Editing a nanobody against Clonostachys EthD

The surface that this nanobody covered on EthD, the ethyl tert-butyl ether degradation protein from Clonostachys, ran from two loops onto a neighbouring helical stretch and a strand. All structures were computer models, and every effect on binding was predicted from them rather than measured.

Target sequence: MATVTVIYPSGHKFDLDYYLNTHMPLVAREWGSAGLTGYEVVQFTEGGAYQIQAVLKWTSLDAWNKASKDVVLGDIPNFTTAPATLLTGEYKQAITL

Starting nanobody: EVQLVESGGGVVQPGGSLRLSCAASGFTFSRSYMYWYRQAAGIERELIASILTNGKTDYVDSVKGRFTISRDNSENTMYLQMNSLRAEDTGLYYCARLPEGILLTTPSERESFDYWGQGTLVTVSS

Computed backbone of the complex, before any changes:
């Protein structure tokens, strides 16, 4: 299992309502059959370099690499203009206590 | 090959104005998102202004209302009008480019792409 993490910089316009209510549902529709199994969205507390993080849970990094991205990436200008940082990784451990 | 050449920097007193230019070549300018970054000594580059292909703009809070980004697609040139300059605006100013539809990149993708110019120096001093 893998994660794809997207981090958006502080100090720039970010339409969170659009992101939660339109963009992320689009993401689920486009990538749900391609290997996306879930996602989390975090709004950070003020004062740091980043304001919003999304963690996308994927069956594998190969599934992420093969997925068509045009529809999802083309929607991004509807909620922000600033480039986001993309971090990919493999799950090593997840524990609920 | 992608080239971005910044110009228009200089020495100016606080409260003054400068207009920066970014001349672009080697890619389809009209289908590119364009950005201004600045870097003060000892600090990482900071995104300060953006302009998308549909004309949407945004600014970091510290320059909002003082700086205006614009583009001329017929001249393959982006501009930054800087008014009411302050000492904290001193630094190297870089233009940057991403292809339309590409707002998510890894740090290594940004470093491996030659999308940065050499920068133009802005010094605000009394």
């Amino acid at each position: 299992m893998a994660t794809v993490t997207v981090i958006y910089p502080s100090g720039h316009k970010f339409d969170l309502d659009y992101y939660l209510n339109t963009h992320m549902p689009l993401v689920a529709r486009e990538w749900g059959s391609a290997g996306l199994t879930g996602y989390e969205v975090v709004q950070f507390t003020e004062g740091g370099a980043y304001q919003i993080q999304a963690v996308l849970k994927w069956t594998s990094l190969d599934a992420w690499n093969k997925a068509s991205k045009d529809v999802v990436l083309g929607d991004i200008p509807n909620f922000t203009t600033a480039p986001a940082t993309l971090l990919t990784g493999e799950y090593k451990q997840a524990i609920t206590l | 090959e992608v080239q971005l050449v910044e110009s228009g920097g200089g020495v100016v007193q606080p409260g003054g104005s400068l207009r920066l230019s970014c001349a672009a070549s080697g890619f389809t300018f009209s289908r590119s998102y364009m950005y201004w970054y600045r870097q003060a000594a000892g600090i990482e580059r900071e995104l300060i202004a953006s302009i998308l292909t549909n004309g949407k703009t945004d600014y970091v809070d510290s320059v909002k209302g003082r700086f205006t980004i614009s583009r001329d697609n017929s001249e393959n040139t982006m501009y930054l009008q800087m008014n009411s300059l302050r000492a904290e605006d001193t630094g190297l100013y870089y233009c940057a480019r991403l292809p339309e539809g590409i707002l998510l990149t890894t740090p290594s993708e940004r470093e491996s792409f030659d999308y940065w110019g050499q920068g133009t120096l802005v010094t605000v001093s009394s």

Numbering is sequential along each chain, not an antibody scheme. At the start, the binder's framework lay against target Gly11 and His12, CDR1 and CDR2 gathered around target Thr81, and CDR3 paired with the backbone of target Ala84 and Leu86. Every edit below was made in the binder, each time on the best design so far.

Design 1. The edits were p.Tyr35Phe + p.Ser50Gln + p.Asp58Gln. Tyr35 had hydrogen-bonded to the backbone of target Thr81 and leaned on Pro83, Ser50 had also bonded to Thr81, and Asp58 to the target's Lys13 backbone. In the prediction, the combination appeared to impair binding severely and was dropped. No reliable binding pose emerged. Longer side chains and a missing hydroxyl may have upset this polar cluster, but no single edit could be blamed.

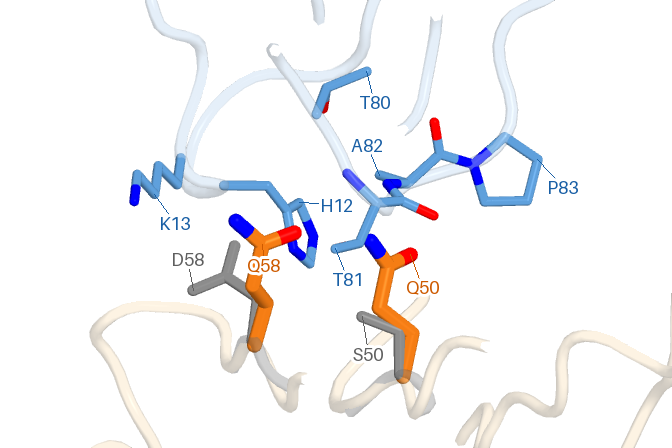
Edits p.Asp58Gln + p.Ser50Gln are overlaid on the earlier pose near target Lys13 and Thr81, with old side chains gray, new ones orange and target residues blue. Throughout, dashed lines are the polar contacts of just the one model drawn; the text counts only contacts that most of the models share.

Design 2. The edit p.Ile102Arg changed a CDR3 residue with no lasting target contact. Predicted affinity, with the starting design as reference, increased, and the edit was kept. Arginine found no consistent partner either, so the contacts did not explain the gain.

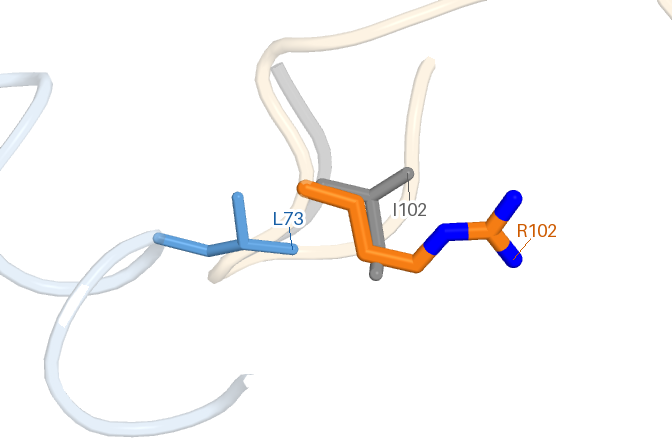
Edit p.Ile102Arg is shown with target Leu73.

Design 3. In p.Tyr33Met + p.Tyr35Phe + p.Asp58Asn, Tyr33 had only grazed target Pro77, while Tyr35 and Asp58 had bonded to the target backbone at Thr81 and Lys13. Predicted affinity afterwards: sharply reduced. The model could not place this variant confidently, and it was discarded. Losing a hydroxyl or a charge might have mattered, though the edits were not separated.

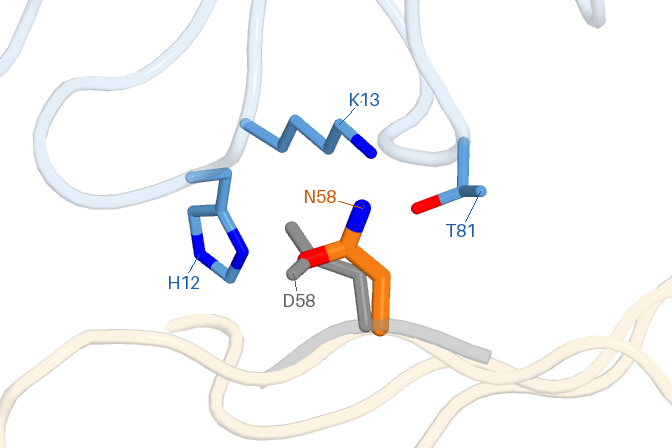
Edit p.Asp58Asn is overlaid on the earlier pose beside target His12, Lys13 and Thr81.

Design 4. The pair p.Leu103Gly + p.Leu104Tyr replaced two CDR3 leucines, the first resting on target Ile76 and Pro77, the second on Leu73 and Ile76. The computed binding verdict: improved, and both edits were carried forward. Gly103 retained the backbone hydrogen bond to target Ala84, and Tyr104 lay against target Leu73, Ala84 and Leu86. The ring plausibly suited this nonpolar patch, perhaps with glycine making room. The gain came even though binder Tyr35 lost its bond to target Thr81 and binder Thr106 its contact with target Leu86.

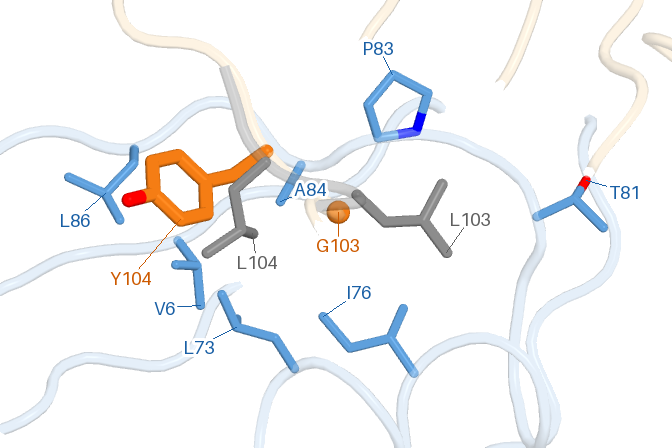
Edits p.Leu104Tyr + p.Leu103Gly are shown among target Leu73, Ile76, Ala84 and Leu86.

Design 5. Before p.Tyr59Glu + p.Leu98Ile + p.Gly101Pro, all three residues had made only glancing contact: Tyr59 with target Gly11 and His12, Leu98 with Pro83, and Gly101 with Leu73. The set appeared to improve modelled binding and was kept. Glu59 stayed peripheral, but Ile98 settled onto target Pro83, and Pro101 onto target Asp70 and Leu73. Binder Leu47 also reached Pro83, while binder Asp58 left target Thr81. Snugger packing and a loop stiffened by proline were both possible reasons.

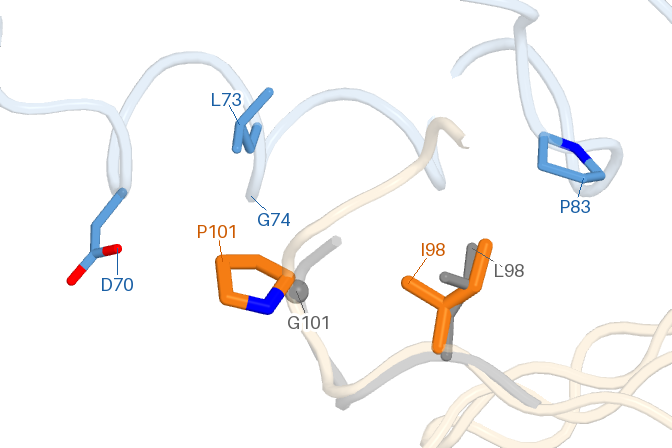
Edits p.Gly101Pro + p.Leu98Ile are shown with target Asp70, Leu73 and Pro83.

Design 6. The edits were p.Arg31Lys + p.Tyr104Leu + p.Arg110Leu. Arg31 had no regular partner, Tyr104 had covered target Leu73, Ala84 and Leu86, and Arg110 had hydrogen-bonded to target Thr85. Against the best design so far, predicted affinity decreased steeply, so none was kept. Leu104 touched only Leu73, and neither Lys31 nor Leu110 engaged the target consistently. Reduced packing and the lost hydrogen bond could each have contributed.

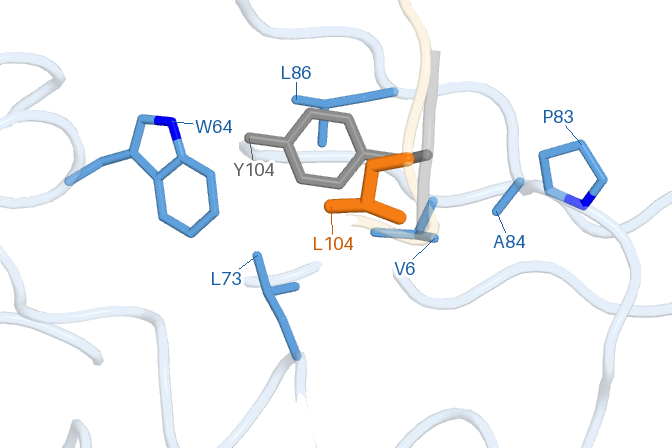
Edit p.Tyr104Leu is shown with target Trp64, Leu73, Ala84 and Leu86.

Design 7. With p.Gly103Leu + p.Tyr104Leu + p.Thr105Val, the changes fell on the tyrosine over target Leu73, Ala84 and Leu86 and on its two backbone-bonded neighbours. Expected affinity: greatly reduced, and the variant was set aside. Yet the backbone bonds survived, both leucines made nonpolar contacts, and binder Tyr35 regained its bond to target Thr81. The contacts did not readily explain so large a drop, although design 6 had also given up the aromatic ring.

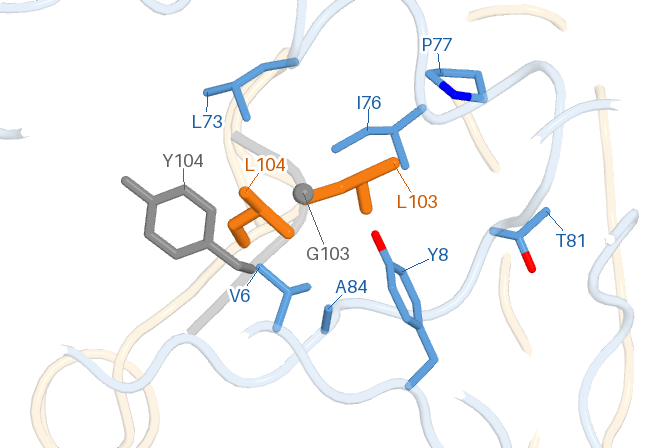
Edits p.Tyr104Leu + p.Gly103Leu are shown with target Leu73, Ile76, Pro77 and Ala84.

Design 8. The pair p.Ser50Thr + p.Pro101Thr altered the serine bonded to target Thr81 and the proline against target Asp70 and Leu73. The predicted verdict on binding was much worse, and the pair was dropped. No dependable pose was found. Threonine retained a hydroxyl at position 50, but its methyl group may have crowded the site, or CDR3 may have missed its proline.

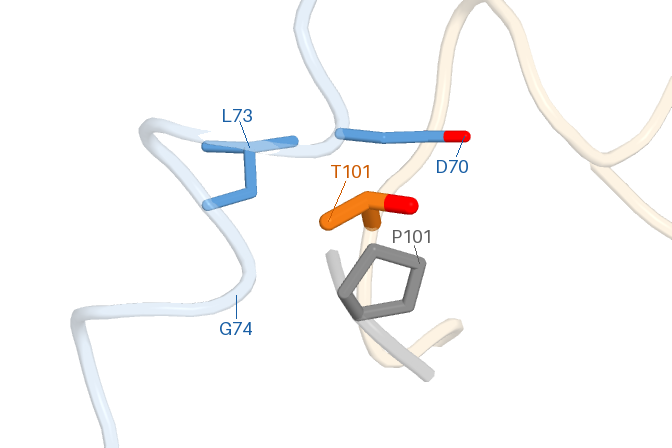
Edit p.Pro101Thr is overlaid on the earlier pose near target Asp70, Leu73 and Gly74.

Design 9. In CDR2, p.Asn54Phe + p.Thr57Tyr replaced an asparagine that had brushed target Pro77 and a threonine that had brushed target Lys13 and Thr81. The edits appeared to impair computed binding badly and were not retained. The binder's placement became uncertain. Two aromatic rings may have been too bulky for this rim, or may have reshaped the loop.

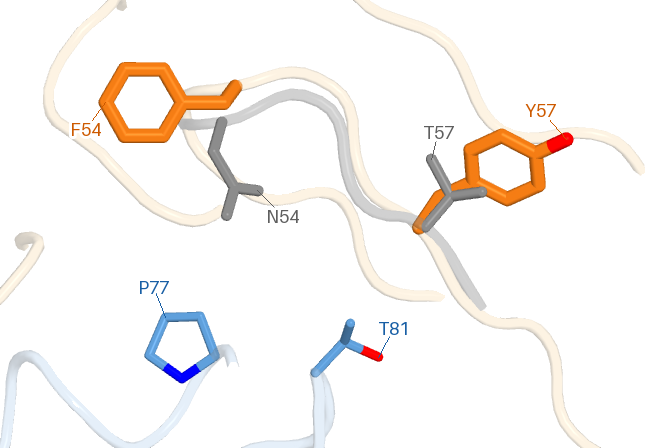
Edits p.Asn54Phe + p.Thr57Tyr are overlaid on the earlier pose by target Pro77 and Thr81.

Design 10. The single edit p.Tyr35Arg replaced the ring resting on target Pro83. Relative to the best design so far, modelled affinity fell a long way, so tyrosine stayed. There was no trustworthy pose to inspect. Aromatic faces stack well on proline, and a flexible, charged chain was probably a poor substitute.

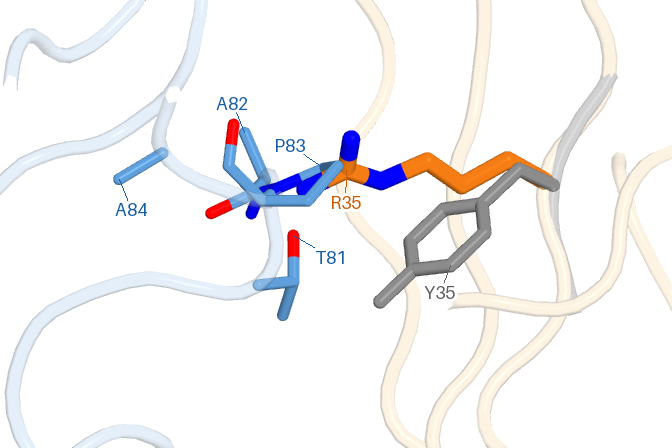
Edit p.Tyr35Arg is overlaid on the earlier pose near target Thr81 and Pro83.

Design 11. The edit p.Pro101Glu changed the residue lying on target Asp70 and Leu73. Predicted affinity: reduced, though less drastically than in design 10, and proline was retained. Glu101 only skimmed Leu73, while binder Asp58 regained contact with target Thr81. Lost packing, a looser loop or repulsion from Asp70 could have accounted for the decline.

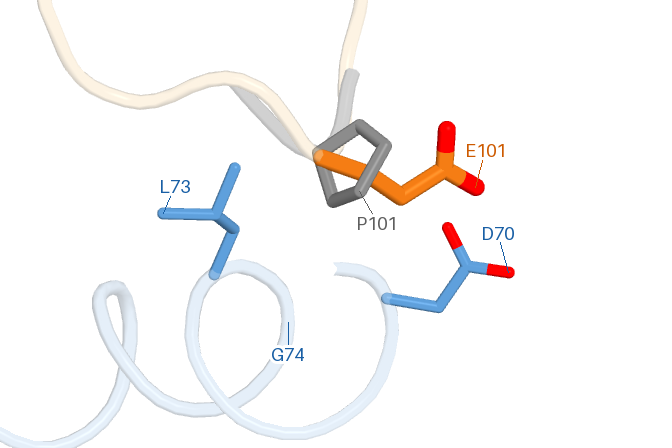
Edit p.Pro101Glu is shown with target Asp70, Leu73 and Gly74.

Design 12. With p.Tyr35Thr, a small, neutral residue took over from the ring on target Pro83. The modelled binding verdict: greatly worsened, and the edit was dropped. No convincing complex formed. Threonine was presumably too short to cover the proline, which, together with design 10, suggested a need for a broad, uncharged face here.

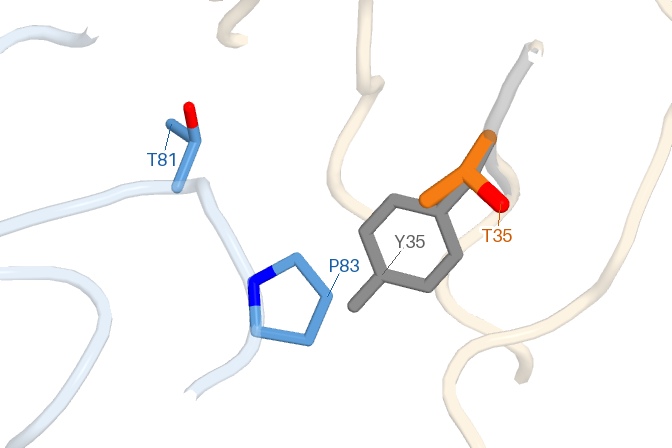
Edit p.Tyr35Thr is overlaid on the earlier pose beside target Thr81 and Pro83.

Design 13. The edits were p.Tyr35Lys + p.Pro101His + p.Arg102Trp. Tyr35 had contacted target Pro83, Pro101 had met target Asp70 and Leu73, and Arg102 had scarcely reached Leu73. Together they appeared to impair predicted binding heavily and were discarded. The pose was unresolved. Removing Tyr35 might have sufficed, judging by designs 10 and 12, so little could be concluded about the other two.

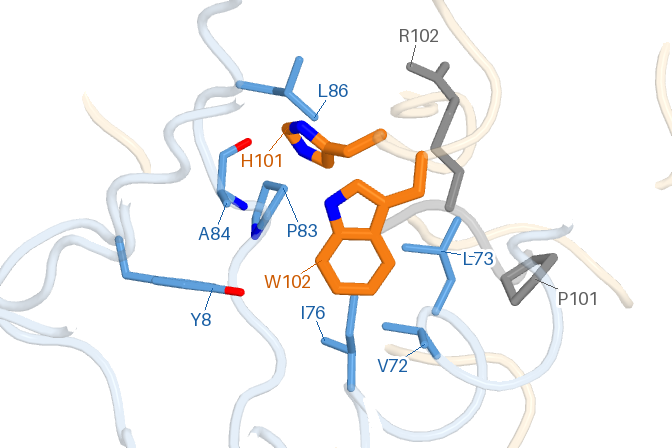
Edits p.Arg102Trp + p.Pro101His are overlaid on the earlier pose near target Leu73, Ile76 and Pro83.

Design 14. The pair p.Lys56Leu + p.Asp58Ser changed residues hydrogen-bonded to the target backbone at Pro77 and Lys13, respectively. Computed affinity decreased sharply from the best design so far, which stood. The model gave no credible placement. Leucine's side chain cannot donate a hydrogen bond and serine is shorter than aspartate, so both links may have been lost.

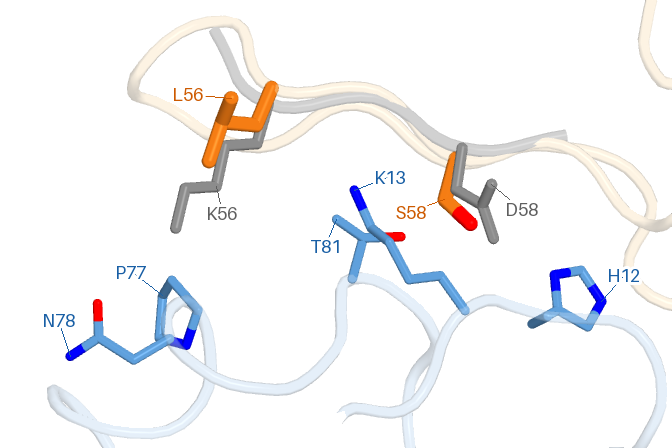
Edits p.Asp58Ser + p.Lys56Leu are overlaid on the earlier pose by target Lys13, Pro77 and Thr81.

Design 15. The edit p.Tyr104Lys replaced the ring spanning target Leu73, Ala84 and Leu86. Expected affinity: far lower, so tyrosine remained. The variant could not be positioned with confidence. Lysine offered a charge and a narrow chain, probably neither suited to this nonpolar patch.

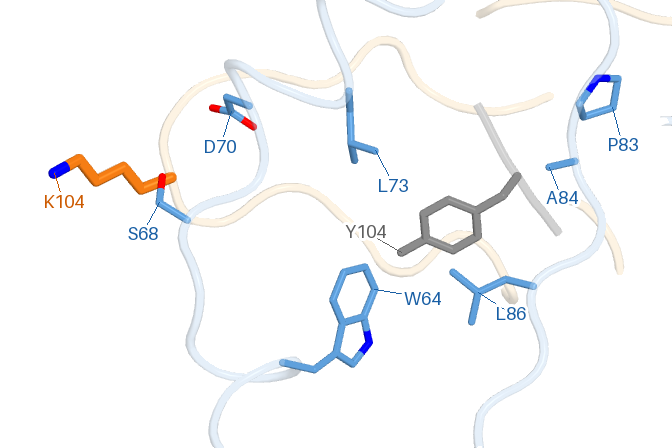
Edit p.Tyr104Lys is overlaid on the earlier pose among target Asp70, Leu73, Ala84 and Leu86.

Design 16. The edit p.Ser50His changed the serine that had sat against target Thr81 and hydrogen-bonded to it. The predicted binding verdict was again much worse, and serine was kept. No clear pose resulted. Glutamine and threonine had also appeared here in poorly performing combinations, consistent with a space that admitted little beyond serine.

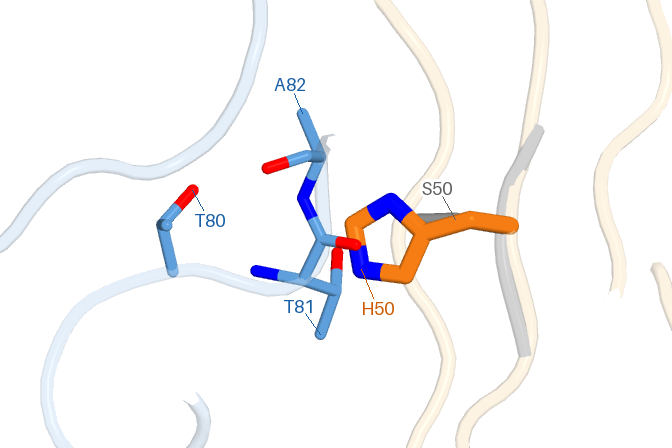
Edit p.Ser50His is overlaid on the earlier pose near target Thr80, Thr81 and Ala82.

The best overall was design 5, carrying p.Tyr59Glu + p.Leu98Ile + p.Gly101Pro + p.Ile102Arg + p.Leu103Gly + p.Leu104Tyr. It was predicted to bind far better than the starting nanobody, with a confidently modelled interface.

Final sequence: EVQLVESGGGVVQPGGSLRLSCAASGFTFSRSYMYWYRQAAGIERELIASILTNGKTDEVDSVKGRFTISRDNSENTMYLQMNSLRAEDTGLYYCARIPEPRGYTTPSERESFDYWGQGTLVTVSS

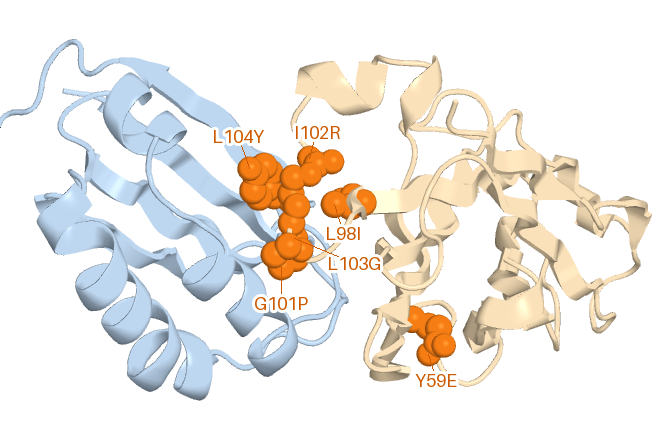
The whole final complex is shown with the target pale blue, the binder pale orange and side chains differing from the start as orange spheres.

The predictions favored a CDR3 that paired its backbone with target Ala84 and Leu86 through positions 103 and 105 and laid an aromatic Tyr104 over target Leu73, Ala84 and Leu86. They preferred proline at 101, against target Asp70 and Leu73, and the Tyr35 ring on target Pro83. Gly103 and Ile98 belonged to favorable combinations but were never tested alone, and Arg102 helped without an evident contact.

On the polar side, the favored binder kept a small hydroxyl residue, Ser50, at target Thr81. It also kept hydrogen bonds from Lys56, Asp58 and Arg110 to target Pro77, Lys13 and Thr85, though that evidence came only from combined edits. Framework contacts at target Gly11 and His12 persisted untested. The predictions argued against replacing either key tyrosine, introducing charge at binder positions 35, 101 or 104, enlarging residue 50, or adding aromatic bulk at 54 and 57 together.